The target was a response regulator receiver domain-containing protein from Nocardioides aurantiacus.

Target sequence: MQTTAAMPTVEPSVGSRTVLIVDDVEESRDLLMWQLERDSQLHVIGQAADGQEAVARAAELQPDLVVLDLNMPRRDGLTTIPQLYNVAPRTRVVVLTSYNSQEALHAAADLGAVKCLLKGMRRADLLSALHRALGLAD

Starting binder: MPRRRMTPEQLEAMREVVRAWLNVLYGPGGVSEEAKRNAEDELIEMYALDPKRFMRVMTLAVDRVARKDPEAAGAIERFRRAFAEELRQ

Folding the sequences together gives this model.
């Protein structure tokens, strides 16, 4: 039985799932931040511009979800997936990418991405897909 | 209270720059027409509800387009002119 705090400065992180965004394009990360911050079930707690930073941030933050762009230089996105699971074994990796290379999507799934999504989908569909990847209703 | 709307001139300028931005990011043939419309819709909503975030995103996007696509210089100039007041903020 917990003691209830009375002050109303409770942050939305209560009851929400935490998200790490990984994309090498700053303005793409900002747009995604905006899309996700309007959702009460998701809370962005960090960003990374490459795979090495992503692994370091995931180890530190232990996010519930990593949204990972595959279109980073040198196929950095694919090689990052197993490293993310090594340092944050409870996370789920969702790929959000700009094109339909079937080879890259199959590789990401084989490496453990729970969903592969395309950039440019409607916000409502994006949020629904992320909620389903986390086992959330709606 | 969200109420910011684009003028027709602002909307046209944004459409030009967004298409140039998506072409730079994704290359020819990597972005569907539906994806372009969705990206524009997202930016229109962002401008209406969060003009500061919109301006930050678009300033970065314009800088990327300027570096990668010399043919987009006119679109960039039209965008900066159409949003001149907000760029001064």
């Amino acid at each position: 039985m917990q003691t209830t705090a009375a002050m109303p400065t409770v942050e939305p992180s209560v009851g929400s799932r935490t998200v790490l965004i990984v994309d090498d394009v700053e303005e793409s990360r900002d747009l995604l931040m905006w899309q996700l911050e309007r959702d009460s079930q998701l809370h962005v707690i960090g960003q990374a511009a490459d795979g090495q930073e992503a692994v370091a941030r995931a180890a530190e933050l232990q996010p519930d979800l990593v949204v990972l762009d595959l279109n980073m230089p040198r196929r950095d996105g694919l090689t990052t997936i197993p490293q993310l699971y090594n340092v944050a074994p409870r996370t789920r990796v969702v790929v959000l990418t700009s094109y339909n290379s079937q080879e890259a999507l199959h590789a990401a799934a084989d490496l453990g991405a729970v969903k592969c999504l395309l950039k440019g989908m409607r916000r409502a569909d994006l949020l629904s897909a992320l909620h389903r990847a986390l086992g959330l209703a709606d | 209270m969200p109420r910011r709307r684009m003028t027709p001139e602002q909307l046209e300028a944004m459409r030009e720059v967004v298409r140039a931005w998506l072409n730079v990011l994704y290359g020819p043939g990597g972005v569907s027409e539906e994806a372009k419309r969705n990206a524009e819709d997202e930016l229109i909503e962002m401008y209406a509800l969060d003009p500061k975030r919109f301006m930050r995103v678009m300033t970065l996007a314009v800088d990327r387009v300027a570096r990668k696509d010399p043919e987009a210089a006119g679109a960039i100039e039209r965008f900066r002119r159409a949003f001149a007041e907000e760029l001064r903020q």

All structures and binding effects here were computed rather than measured, however plausible they seem.

## Trial 1

Swapping binder Trp21 to Lys, Glu34 to Tyr and Glu45 to Phe left a far weaker predicted binder. Trp21 had hydrogen-bonded to target Glu27, and Glu45 had formed a salt bridge with target Arg38. Neither replacement kept a steady contact. Although the new Tyr34 reached target Arg122, the binder shifted and lost contacts elsewhere.

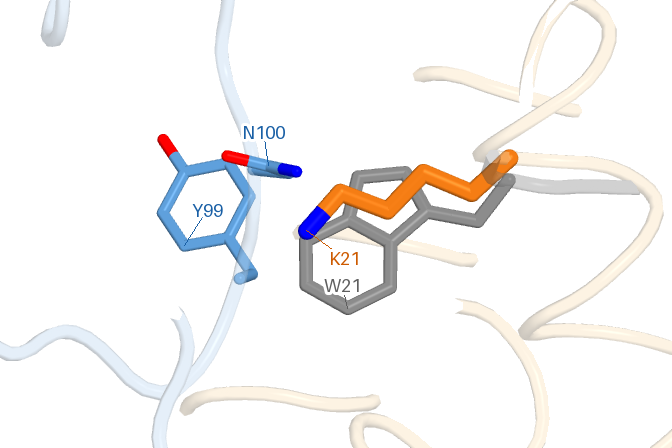
Trp21 to Lys near target Tyr99 and Asn100, with the old binder overlaid on the new pose, the old side chain gray, the new orange and target residues blue. Only one of the repeated predictions is pictured each time, with dashes for its possible hydrogen bonds; some don't hold up in repeat predictions, and the text doesn't count them.

## Trial 2

When the binder took on Leu49 to Val and Arg56 to Lys, the result was a large predicted loss of binding. Leu49 had only grazed target Arg38, while Arg56 had paired with target Asp30. Lysine keeps that charge with less reach, but the variant had no reliable placement, leaving the cause uncertain.

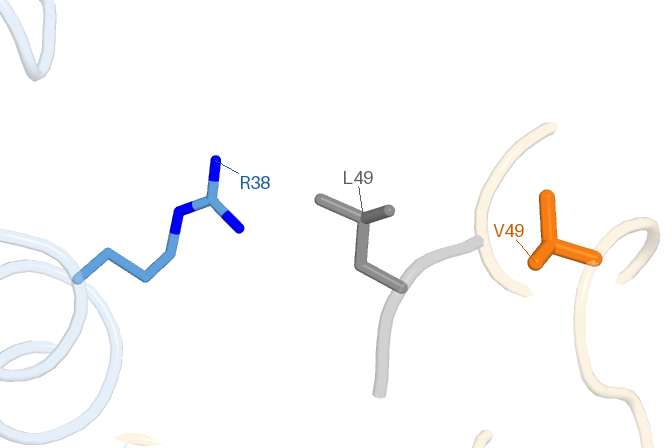
Leu49 to Val beside target Arg38, overlaid on the earlier pose.

## Trial 3

Glu42 to Tyr, Glu45 to Phe and Ala61 to Gln amounted to a steep downgrade in predicted binding. No convincing complex emerged. Glu42 had hydrogen-bonded to target Gln35 and the Arg123 backbone, so trading both glutamates for uncharged rings probably suited this arginine-rich patch poorly.

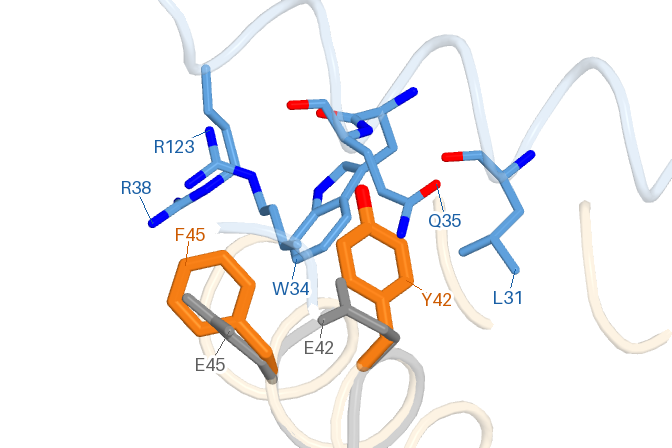
Glu42 to Tyr and Glu45 to Phe near target Trp34, Arg38 and Arg123, overlaid on the earlier pose.

## Trial 4

The variant with Asn38 to His, Met46 to Tyr and Asp50 to Trp was predicted to bind far worse. Asn38 had hydrogen-bonded to the backbone of target Gly120, and the other two had rested against target Trp34. The larger rings may have crowded the interface, though no dependable pose showed this.

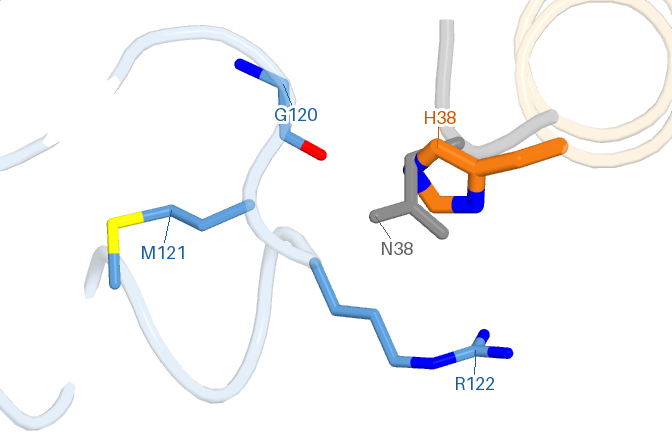
Asn38 to His near target Gly120, Met121 and Arg122, overlaid on the earlier pose.

## Trial 5

With Leu25 to Val, Glu45 to Lys and Asp50 to Asn, the modelled binder held the target much less firmly. Its position became uncertain. Shortening Leu25 may have loosened its contact with target Val25, and Lys45 brought a positive charge where target Arg38 had met a negative one.

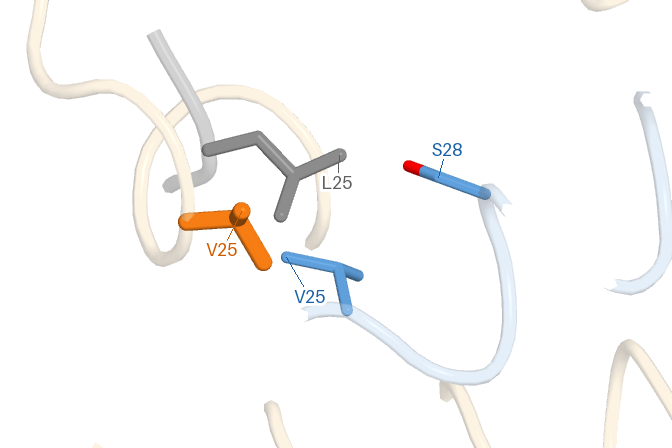
Binder Leu25 to Val near target Val25 and Ser28.

## Trial 6

Swapping Gly30 to Ala and Ala35 to Gly left a much weaker predicted binder. It found no reliable pose. The original residues had only brushed the target's loops, Gly30 at Ser98 and Tyr99 and Ala35 at Lys119 and Gly120, so the contacts did not explain the drop.

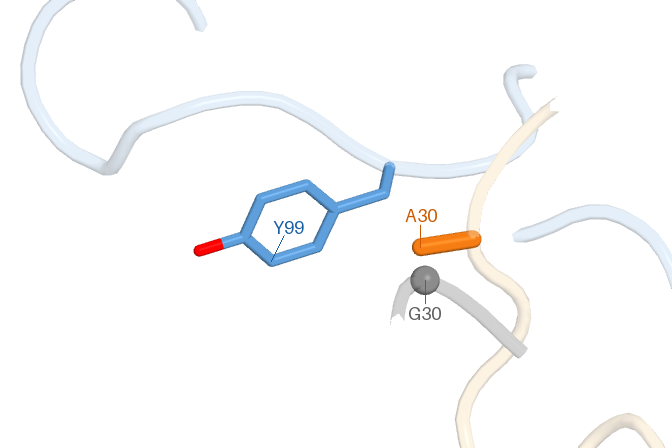
Gly30 to Ala near target Tyr99.

## Trial 7

Taking on Val57 to Arg, Ala61 to Gly and Arg64 to Leu brought a large loss of predicted binding. Arg57 added a salt bridge to target Asp30, which valine had simply leaned against. However, Leu64 could not keep arginine's bridge to target Glu27, and binder Trp21 lost its hydrogen bond to that same acid. Glycine may also have loosened the third helix.

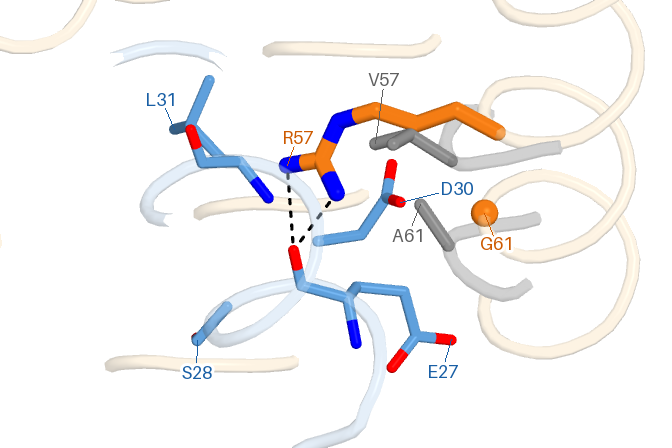
Val57 to Arg and Ala61 to Gly near target Glu27, Asp30 and Leu31.

## Trial 8

Gly30 to Ala, Ala35 to Gly and Ile76 to Val together were an upgrade to predicted binding. All three were carried into the running best. Binder Asn38 gained contact with target Met121 and Arg122, and binder Leu43 with target Leu31, while binder Glu42 gave up its hydrogen bonds to target Gln35 and the Arg123 backbone.

Only Ile76 to Val separated this trial from trial 6, yet neither residue there steadily touched the target. An indirect effect on helix packing was possible, but the contacts left the reversal unexplained.

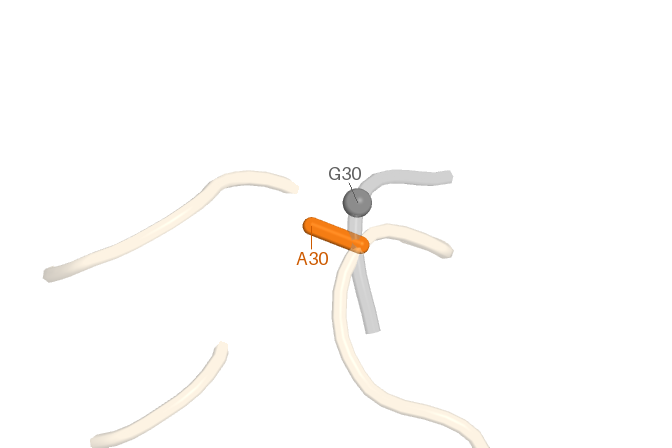
Gly30 to Ala, with no target residue close enough to be drawn.

## Trial 9

The Tyr26 to Gln, Asn38 to Gln and Glu42 to Phe variant bound far worse in the prediction. In the running best, Tyr26 hydrogen-bonded to target Lys119, and Glu42 bridged target Arg38 and Arg123. Gln26 bonded to target Asn71 and Ser98 instead, Gln38 lost the backbone bond to target Gly120, and Phe42 traded the salt bridges for packing against target Leu31 and Trp34. The new contacts apparently could not compensate.

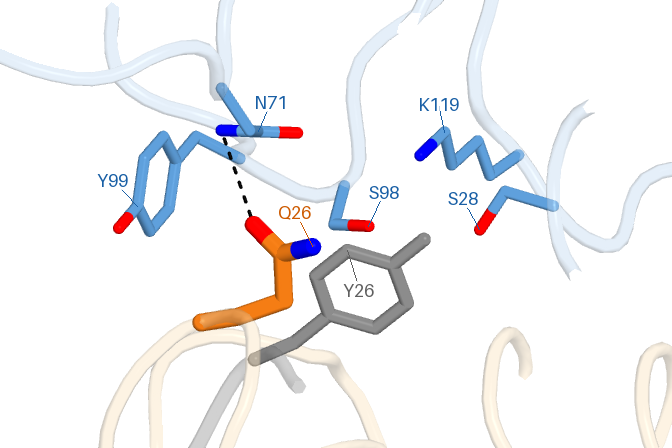
Tyr26 to Gln near target Asn71, Ser98 and Lys119.

## Trial 10

With Ala30 to Tyr and Glu45 to Tyr, the binder was expected to hold the target far less firmly. It had no trustworthy placement. Tyr45 lacked the charge to pair with target Arg38, and a large ring may not have fitted where Ala30 had skimmed target Ser98.

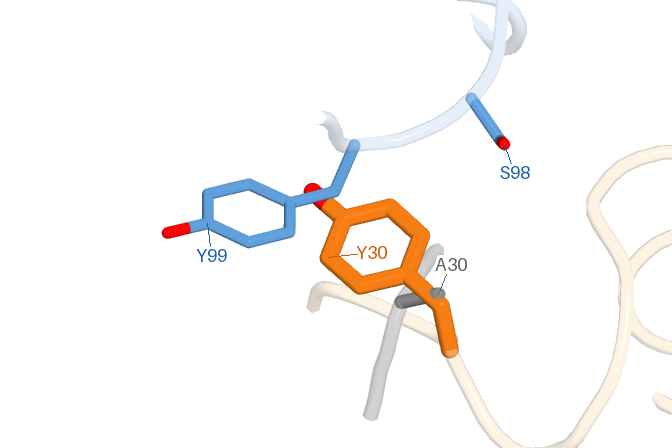
Ala30 to Tyr near target Ser98 and Tyr99.

## Trial 11

Swapping Trp21 to Gly and Glu42 to Asn left a far weaker binder in the model. Glycine offered nothing to replace the indole's packing on target Glu27 and Leu31 or its hydrogen bond. The shorter, neutral Asn42 bonded to the backbone of target Met121 but lost the salt bridges to target Arg38 and Arg123.

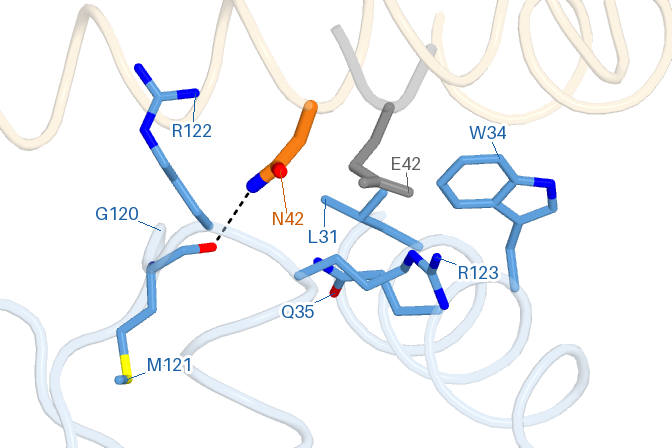
Glu42 to Asn near target Gln35, Met121 and Arg123.

## Trial 12

When the binder took on Glu45 to Gln and Leu60 to His, predicted binding fell sharply. Gln45, similar in shape but uncharged, lost hold of target Arg38. His60 hardly reached target Glu26 and Glu27, against which leucine had packed, and the whole binder shifted.

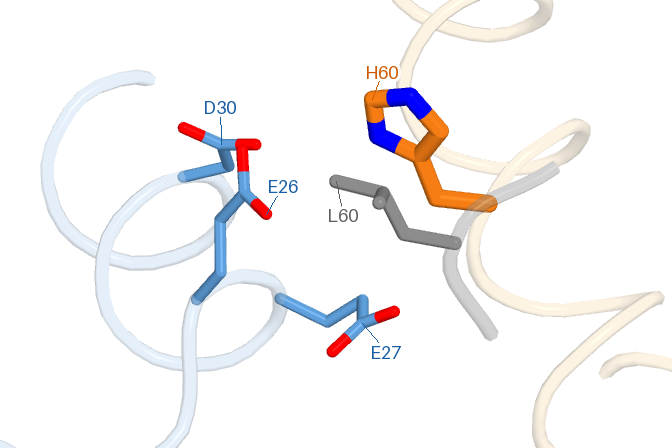
Leu60 to His near target Glu26, Glu27 and Asp30.

## Trial 13

Gly35 to His, Ala61 to Tyr and Arg64 to Leu made a major downgrade to computed binding. His35 added packing on target Lys119 and Gly120, and Tyr61 on target Glu27. Yet the salt bridge from position 64 vanished, as did the hydrogen bonds of binder Trp21 and Tyr26. The added bulk may have displaced those polar partners.

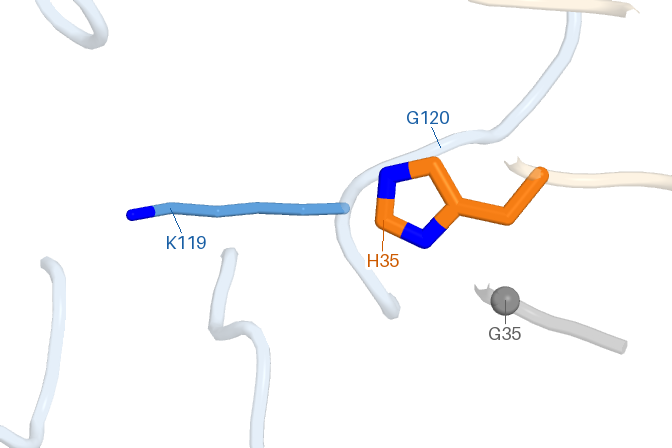
Gly35 to His beside target Lys119 and Gly120.

## Trial 14

The Tyr26 to Asn, Val57 to Arg and Leu60 to Arg variant was predicted to bind much worse. Arg60 gained a salt bridge to target Glu26, while Arg57 merely touched target Asp30, as valine had. The short Asn26 bonded to target Ser98 but no longer reached Lys119. That loss, or crowding of positive charges on the third helix, may have outweighed the gain.

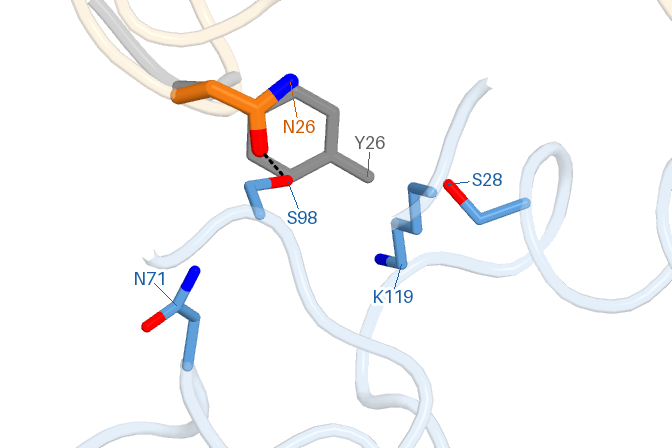
Tyr26 to Asn near target Ser98 and Lys119.

## Trial 15

With Trp21 to Phe, Glu34 to Asp and Arg53 to Ala, the modelled binder held the target less firmly. Phe21 still packed on target Glu27 but had no ring NH to donate a hydrogen bond. Ala53 lost arginine's contacts with target Trp34 and Glu37, and Asp34 made no steady contact. Keeping a ring at 21 may explain why the drop was milder than with lysine or glycine, though the accompanying swaps differed.

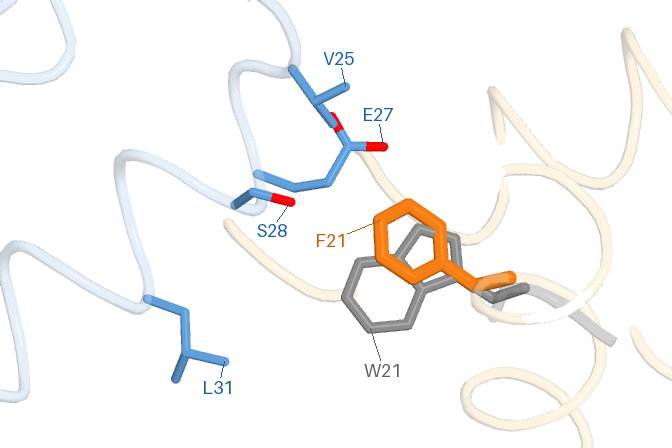
Trp21 to Phe near target Val25, Glu27 and Leu31.

## Trial 16

Swapping Tyr26 to Phe, Glu45 to Ala and Arg53 to Glu left a much weaker predicted binder. No credible pose remained. The swaps removed the hydroxyl suited to target Lys119 and the acid paired with target Arg38, and put a probably repulsive charge near target Glu37.

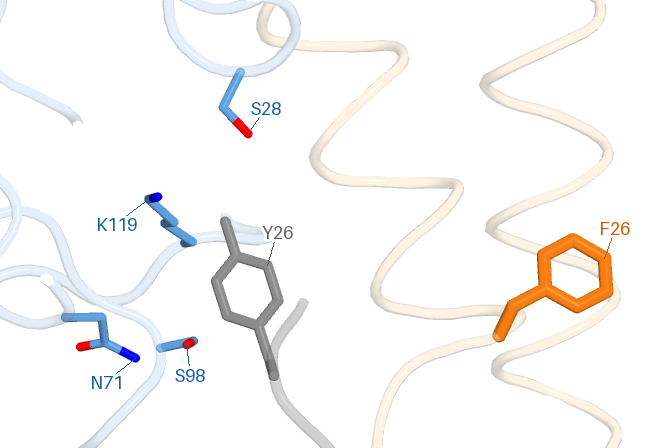
Tyr26 to Phe near target Ser98 and Lys119, overlaid on the earlier pose.

## Trial 17

Taking on Leu60 to Glu and Arg64 to Trp caused a large loss of computed binding. The variant could not be placed with confidence. Leu60 had lain against target Glu26 and Glu27, where another acid would probably be repelled, and tryptophan could not replace arginine's salt bridge.

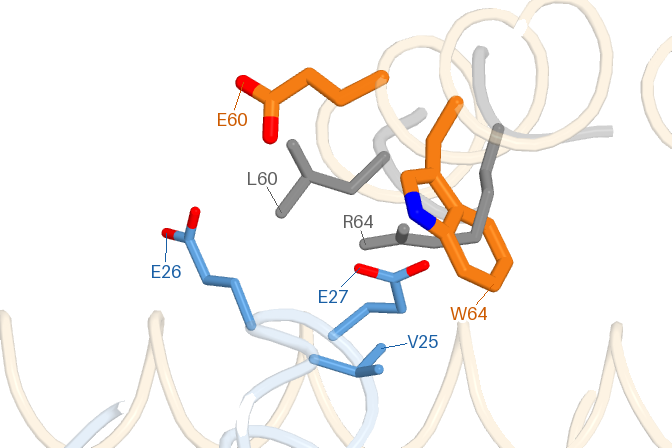
Leu60 to Glu and Arg64 to Trp near target Val25, Glu26 and Glu27, overlaid on the earlier pose.

## Trial 18

Met14 to Ala and Ala39 to Tyr together were an upgrade to predicted binding. Both joined the running best. Position 14 made no steady target contact before or after, whereas Tyr39 reached target Leu31, Lys119 and Gly120, which alanine had not. Binder Ala30 also gained a backbone hydrogen bond with target Tyr99, and binder Glu42 settled against target Trp34. The ring plausibly filled an empty space, though it was never tried alone.

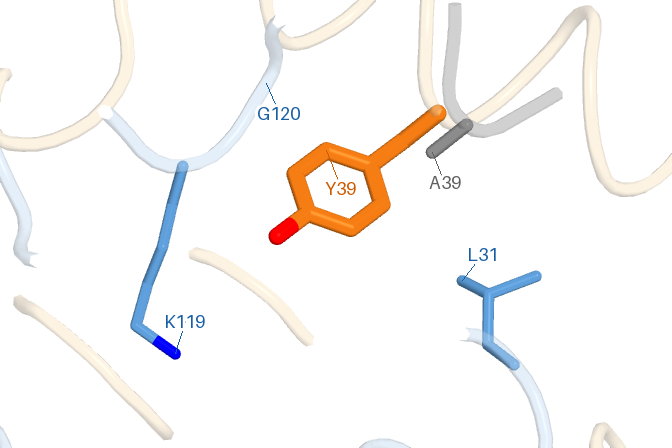
Ala39 to Tyr against target Leu31, Lys119 and Gly120.

## The final design

The best design came from trial 18 and carried Met14 to Ala, Gly30 to Ala, Ala35 to Gly, Ala39 to Tyr and Ile76 to Val. It had a confidently modelled interface and was predicted to bind far better than the start.

Final binder: MPRRRMTPEQLEAAREVVRAWLNVLYGPGAVSEEGKRNYEDELIEMYALDPKRFMRVMTLAVDRVARKDPEAAGAVERFRRAFAEELRQ

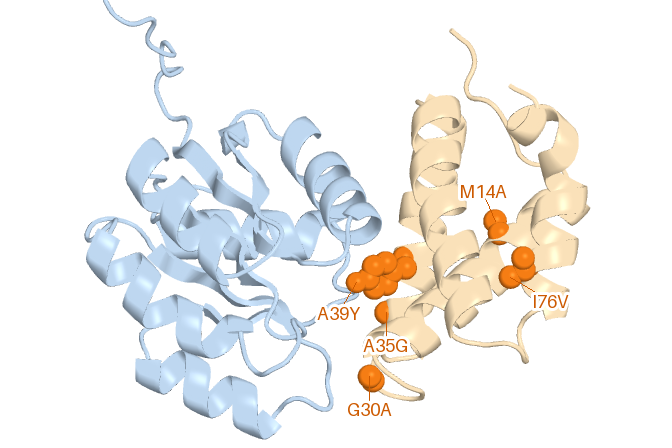
The final complex, with the target pale blue, the binder pale orange and side chains changed from the start as orange spheres.

## What the predictions favored

Because swaps came in groups, these preferences were inferred. Along the target's acidic helix face, the predictions favored binder Trp21 as a hydrogen-bond donor and Arg64 as a counter-charge for Glu27, with binder Arg53 pairing with Asp30 and Glu37. Opposite target Arg38 and Arg123, they favored glutamates at binder positions 42 and 45.

Target Leu31 and Trp34 suited hydrophobic cover from binder Tyr39, Leu43, Met46 and Leu49, with binder Leu25, Val57 and Leu60 packing further along the helix. At the target's loops, the favored partners were a long, hydroxyl-bearing Tyr26 for Lys119, a short amide at Asn38 for the Gly120 backbone, and a small residue at 30 beside Tyr99.

The predictions disfavored removing or reversing paired charges, shortening Trp21 or Tyr26, and adding contacts at the expense of existing polar bonds. Extra bulk appeared in an improved design only at position 39, previously out of contact, and in the small step to alanine at 30.